User: Which surface of this TPR-like protein does the minibinder cover?

Target: MANLAATYGNQGRWKEAEELEVQVMESRRRVLRQEHPDMLTSMANLTVTYKNQGRWKEAEELEVQVMEMRKRVLGQEHPSTLNNMANLAVTYRNQGRWKEAEELFVQVIEMRKRVLGQEHPSTLNSIANLTATYRNQG

Starting binder: SEKIEILKDLIKEQAKVLKDSGVPFGEIPDEEAKKVAKFFLELIEKNSPEKIIAQLKNILENGDKETKAGAAILLGAYLKSQ

Co-folded model of the target and the binder:
Amino acid sequence: MANLAATYGNQGRWKEAEELEVQVMESRRRVLRQEHPDMLTSMANLTVTYKNQGRWKEAEELEVQVMEMRKRVLGQEHPSTLNNMANLAVTYRNQGRWKEAEELFVQVIEMRKRVLGQEHPSTLNSIANLTATYRNQG
Amino acid sequence: SEKIEILKDLIKEQAKVLKDSGVPFGEIPDEEAKKVAKFFLELIEKNSPEKIIAQLKNILENGDKETKAGAAILLGAYLKSQ
Repeated sequence: MANLAATYGNQGRWKEAEELEVQVMESRRRVLRQEHPDMLTSMANLTVTYKNQGRWKEAEELEVQVMEMRKRVLGQEHPSTLNNMANLAVTYRNQGRWKEAEELFVQVIEMRKRVLGQEHPSTLNSIANLTATYRNQG
Repeated sequence: SEKIEILKDLIKEQAKVLKDSGVPFGEIPDEEAKKVAKFFLELIEKNSPEKIIAQLKNILENGDKETKAGAAILLGAYLKSQ
């Protein structure tokens, strides 16, 4: 069912993708611990579907939950945690929450420099996102 | 430093001239442009020009609309700084 949801997403059928993703997530919740990687993947997939539907508040709620669980399980500076923080910053930007987006992008830039090195492509991506965020504040 | 101020001014210039069809691009305030310039200069000094240009082009091809706008500003500023 997860593969069919991904297929629907690739076709732009976001409502159908959402329905399957919720079913997969609920099924996994019954048998997996909340911080299990497959559980977090299900929540992240649903977040992508919500963003493509323009449902930024619902995406934010799931992204915060996934971020907090990844911080506990993997650590604050783990690449997956940093990716989650960057995604949450984009969600804040799309809600017009420029200061919250700025704070997260700066944290991600600094942590990626420390963990992955300054030459890593994710750092430049974060700088580009910060640049865009500041443009919108003006 | 002098390099940061030059890059800051180039970033501000590029932000003013950048335009997508139907989507005006606003100004970046001086202090914010300086923060971006500091982060970008550190990365520029640790990487070859070829690598910087390739990575910005990848963002321009594969990024979301807002990230592409940021990358275009950085690329324009970088090329003028050479």

Model: It covers the helices near the target's C-terminus and a loop between them. All structures and outcomes here are computed, with no affinity measured. Residues numbered above 82 are the target's; the rest are the binder's.

User: What happens with Phe25Val, Glu32Phe and Leu43Glu?

Model: The modelled interaction gets weaker. In helix 2, Phe32 reaches more target surface, but Glu43 puts a charge against Thr123 and nonpolar Leu124, probably at a cost. Loop residue Val25 largely loses the old ring's contact with Arg135.

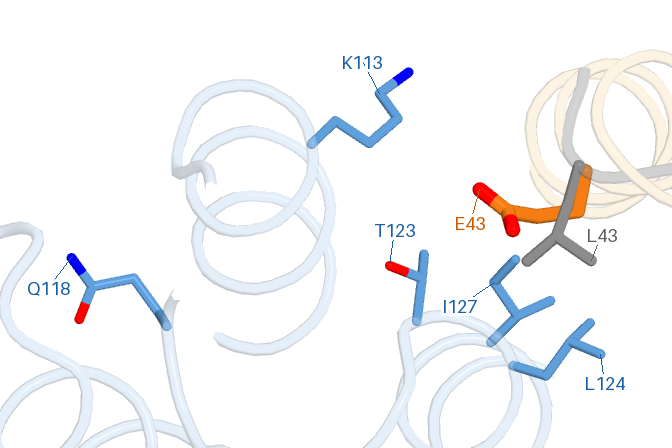
Leu43Glu near Thr123 and Leu124, with the old side chain gray, the new one orange and target residues blue. The close-ups each come from a single predicted structure, whose polar contacts are dashed; the text counts only contacts that most of the models share.

User: And Phe25Leu, Glu27Tyr and Val36Thr?

Model: The modelled interaction is about the same, so the starting design stays the current lead. Leu25 still meets Arg135, and loop position 27 remains peripheral. In helix 2, the more polar Thr36 only grazes Leu130, Thr131 and Tyr134, where valine sat snugly.

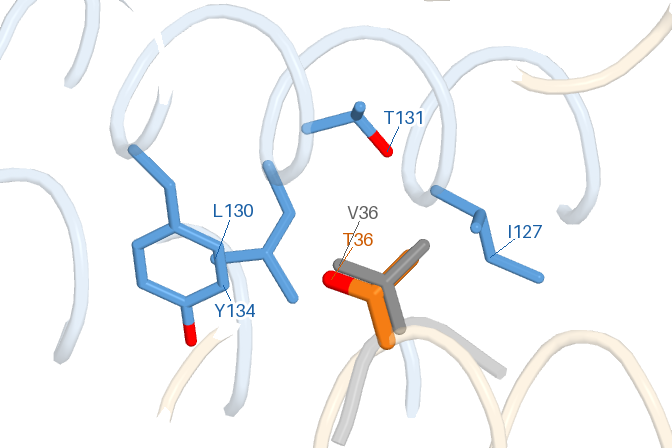
Val36Thr beside Leu130, Thr131 and Tyr134.

User: What about Val36Lys, Asp64Trp and Ala71Glu?

Model: The modelled interaction becomes far weaker, and the binder cannot be placed reliably. New contacts are therefore unknown, but the mutations put charges at Val36's largely nonpolar site and in helix 4 near Ala128, and remove loop residue Asp64's salt bridge to Arg93.

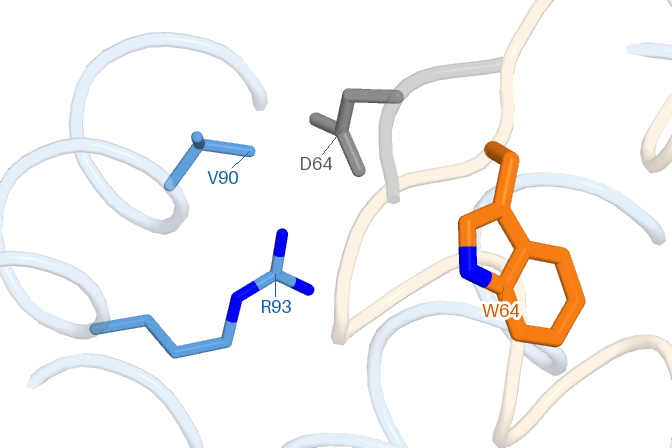
Asp64Trp near Val90 and Arg93, with the candidate overlaid on the earlier pose.

User: How does Leu43Glu fare with Glu66Asp?

Model: This pair weakens the modelled interaction. In helix 4, Asp66 trades a hydrogen bond to Asn136 for a salt bridge to Arg93, keeping the one to Arg135. The charge of Glu43 beside Leu124 is again the likelier problem.

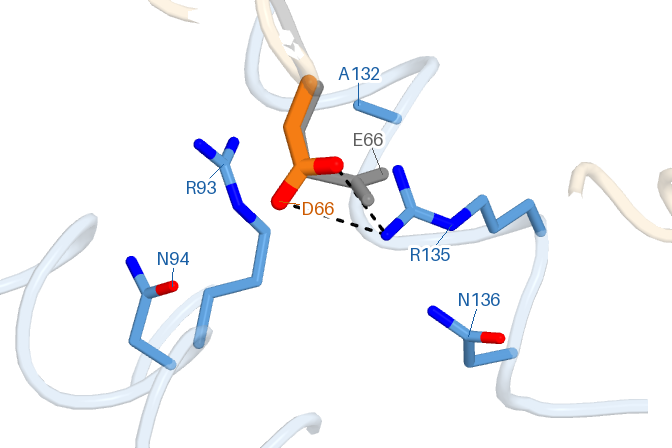
Glu66Asp among Arg93, Arg135 and Asn136.

User: What do Glu27Pro, Glu32Gln and Gln55Met do?

Model: The modelled interaction gets stronger, making this candidate the current lead. Pro27 meets Gly138, and Gln32 stays against Tyr134. In helix 3, Met55 gives up a hydrogen bond to Glu119's backbone but may better suit nonpolar Pro121 and Leu124. No mutation can be credited alone.

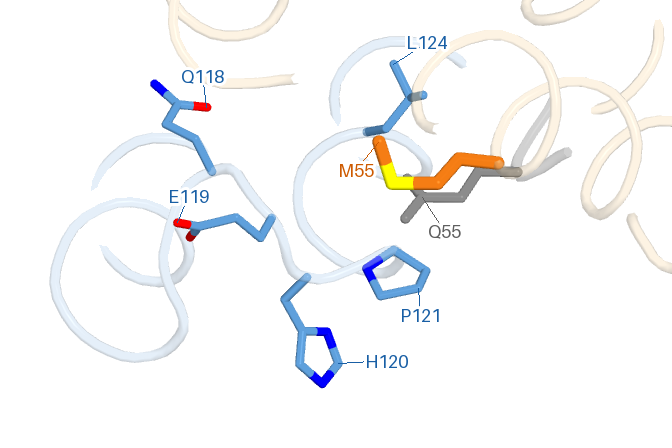
Gln55Met beside Glu119, Pro121 and Leu124.

User: On that lead, what about Pro29Tyr, Lys35Tyr and Phe39Ala?

Model: They leave the modelled interaction much weaker. In helix 2, Phe39 spanned Val106, Ile109, Glu110, Ile127 and Leu130; alanine reaches only Ile127. Nearby Tyr35 swaps the Glu102 salt bridge for a hydrogen bond to Glu110, and loop residue Tyr29 bonds to Gly138's backbone. These apparently cannot replace what is lost.

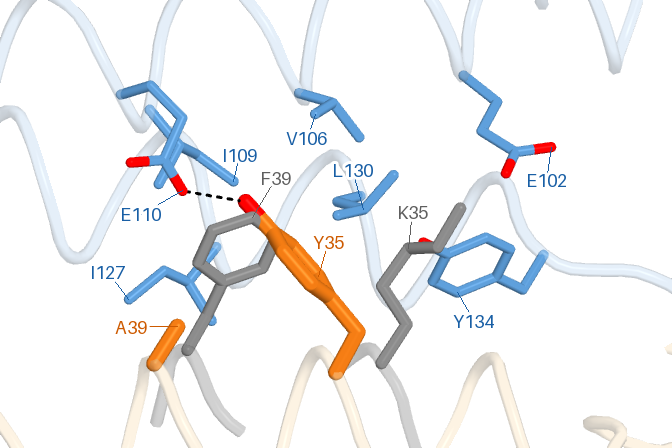
Phe39Ala and Lys35Tyr facing Glu102, Val106, Glu110 and Ile127.

User: And Phe25Val with Pro29Ile?

Model: Little changes in the modelled interaction. Val25 keeps Arg135 but loses Ala132, and Ile29 leaves Gln137 and Gly138. New contacts elsewhere, including Ile28 against Arg135, may compensate. The lead stands.

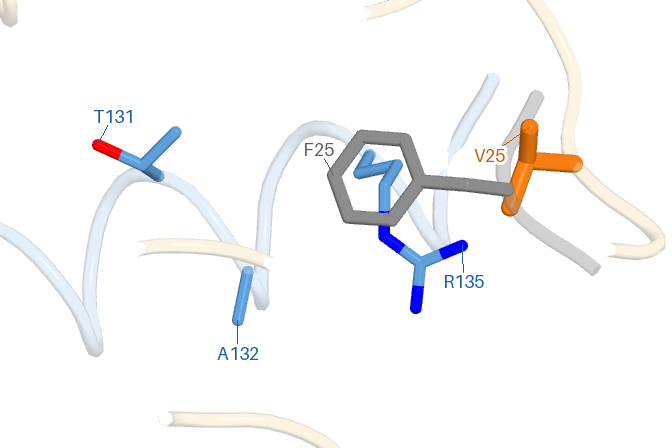
Phe25Val near Ala132 and Arg135.

User: What follows from Gly26Arg, Asn47Tyr and Gly70Asn?

Model: A much weaker modelled interaction. Loop residue Arg26 brings positive charge close to Arg135, while Phe25 loses its contacts. In helix 4, Asn70 may crowd Ala128, Thr131 and Ala132, where glycine left room. Loop residue Tyr47 adds a hydrogen bond to Glu119's backbone, so extra contacts are no guarantee.

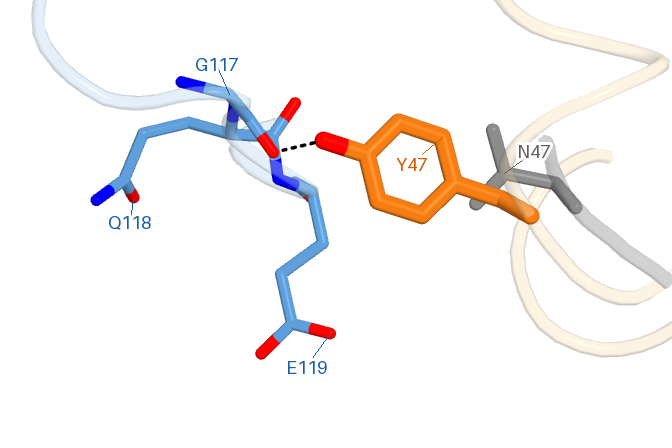
Asn47Tyr beside Gln118 and Glu119.

User: How about Pro29Lys and Glu66Asp?

Model: These strengthen the modelled interaction, and both carry forward into the current lead. Lys29 gives up proline's contacts and forms no lasting ones. The shorter Asp66 pairs with both Arg93 and Arg135, where glutamate bridged only to Arg135. That plausibly helps, though the mutations are not separated.

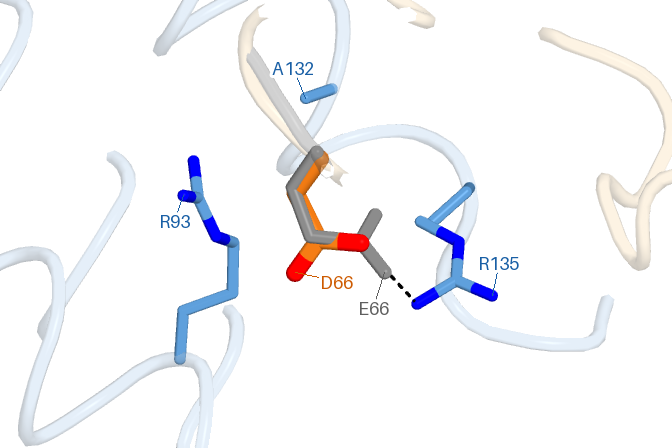
Glu66Asp with Arg93 and Arg135.

User: What about Gly26Tyr, Gln32Trp and Phe39Val?

Model: The modelled interaction weakens sharply. Like alanine, Val39 retains only Ile127, suggesting that this hydrophobic patch needs a large side chain. Tyr26 reaches Gly138 and Trp32 adds Gln137, but Asp66 loses its bridge to Arg135.

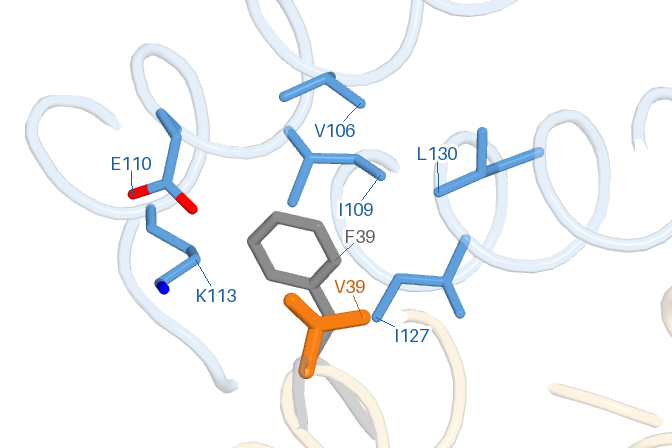
Phe39Val facing Val106, Ile109, Ile127 and Leu130.

User: And Phe25Met, Leu43Glu and Lys46Arg?

Model: Here the modelled interaction is far weaker. Glu43 loses leucine's contact with Ile127, and Met25 keeps Arg135 without Ala132. In helix 2, Arg46 leaves Gln118 and only skims Lys113. Every candidate carrying Glu43 has fared poorly, though always alongside other mutations.

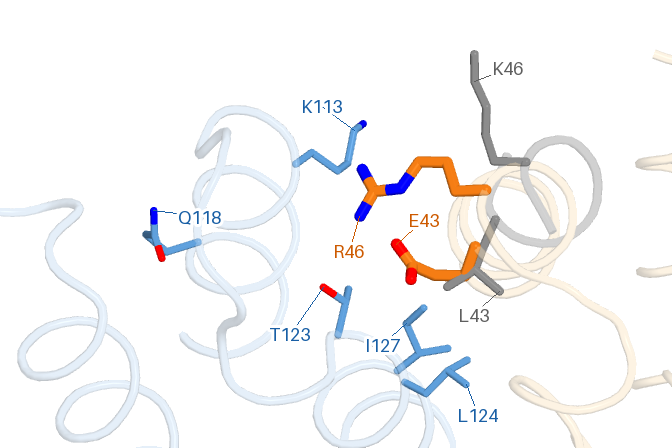
Leu43Glu and Lys46Arg near Gln118, Leu124 and Ile127.

User: What do Leu56Met and Asp64Ser give?

Model: The modelled interaction holds roughly steady, and the lead is unchanged. In helix 3, Met56 preserves leucine's nonpolar contact with Leu124. Asp64 only brushes Val90 and Arg93 in the lead, so serine probably has little to lose.

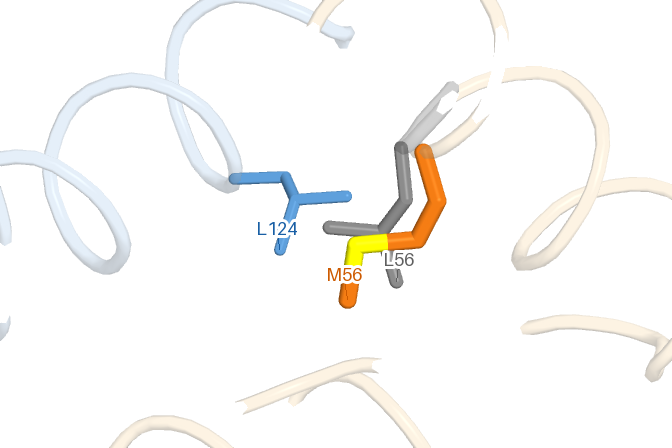
Leu56Met against Leu124.

User: How do Glu42Asp, Leu43Ile and Asn47Phe fare?

Model: The modelled interaction gets much weaker. Asp42 keeps helix 2's salt bridge to Lys113, but Ile43 loses Leu124 and Ile127, hinting that shape matters as well as hydrophobicity. Phe47 loses asparagine's hydrogen bond to Gln118's backbone and its contact with Glu119.

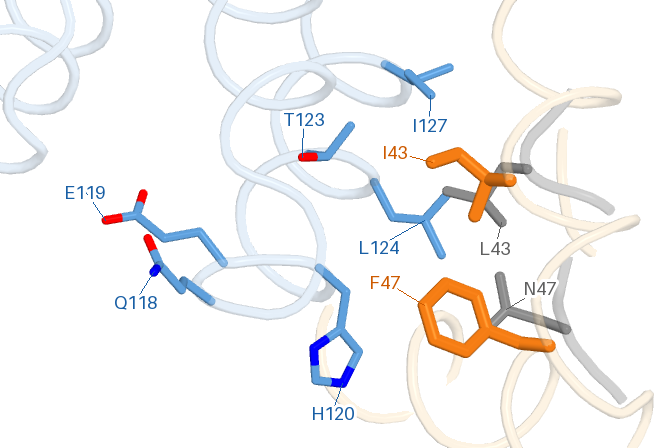
Leu43Ile and Asn47Phe near Gln118, Glu119, Leu124 and Ile127.

User: What about Phe39Tyr, Met55Leu and Ile59Phe?

Model: They make the modelled interaction weaker. Tyr39 gains a hydrogen bond to Glu110 but loses Val106. In helix 3, Leu55 still meets Pro121 and Leu124, and Phe59 still meets Leu124 and Asn125. The contacts don't single out a cause.

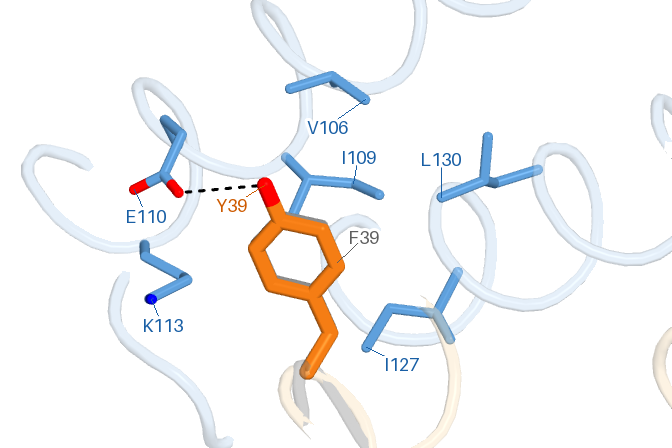
Phe39Tyr among Val106, Glu110 and Leu130.

User: And Phe25Glu with Gln32Phe?

Model: The modelled interaction weakens. Glu25 loses Ala132 and forms no lasting contact, even with positive Arg135. Phe32 spreads from Tyr134 onto Glu102, Leu130, Thr131 and Thr133. As in the earlier Phe32 candidate, Val36 loses Tyr134, so the ring may displace a useful contact.

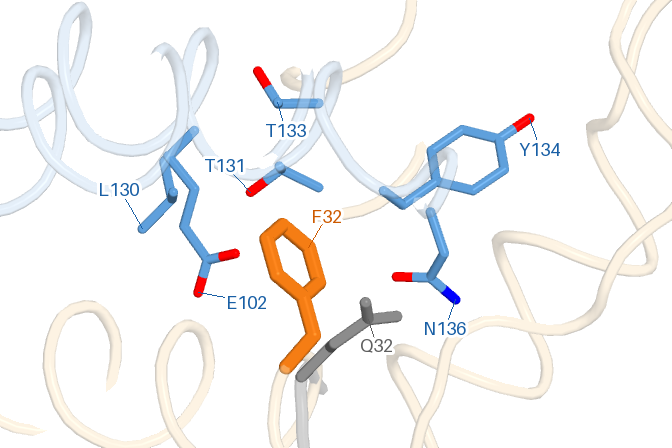
Gln32Phe beside Glu102, Leu130 and Tyr134.

User: What happens with Asp64Glu and Ala71Ile?

Model: The result is a weaker modelled interaction. Glu64 gains a salt bridge to Arg93 and Ile71 presses against Ala128, but Phe25, Leu43 and Asn47 all lose contacts. The bulkier isoleucine may shift the binder.

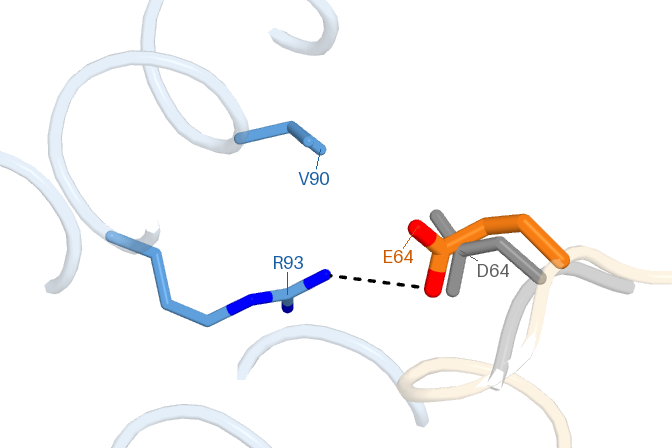
Asp64Glu near Val90 and Arg93.

User: Which design is best overall, and what does this target want?

Model: The best carries Glu27Pro, Pro29Lys, Glu32Gln, Gln55Met and Glu66Asp. Its modelled interaction is far stronger than the starting design's, and its interface is confidently predicted.

Final binder: SEKIEILKDLIKEQAKVLKDSGVPFGPIKDEQAKKVAKFFLELIEKNSPEKIIAMLKNILENGDKDTKAGAAILLGAYLKSQ

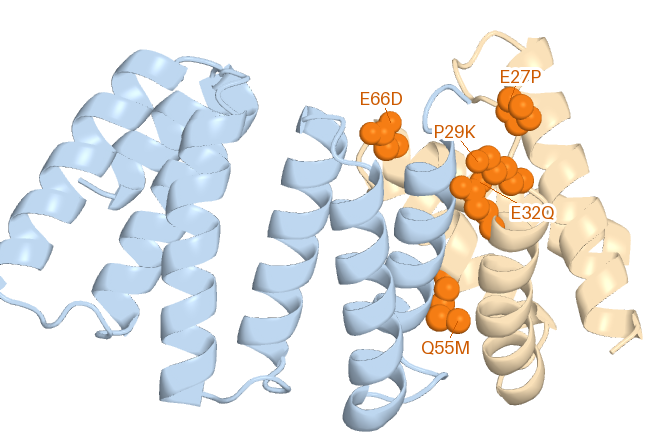
The final complex, with the target pale blue, the binder pale orange and mutated side chains as orange spheres.

The predictions favor a hydrophobic core: Phe39 across Val106, Ile109, Ile127 and Leu130, with Phe40, Leu43, Met55, Ile59 and leucine or methionine at 56 around Leu124. At the rim, they favor complementary charges, with Lys35 facing Glu102, Glu42 facing Lys113 and Asp66 pairing with Arg93 and Arg135. Asn47 holds the target's loop backbone, and position 25 appears to suit a nonpolar side chain.

Although these mutations come in groups, the predictions argue against shrinking Phe39, replacing Leu43 with glutamate or isoleucine, adding charge at 36, and enlarging Gly26, Gly70 or Ala71.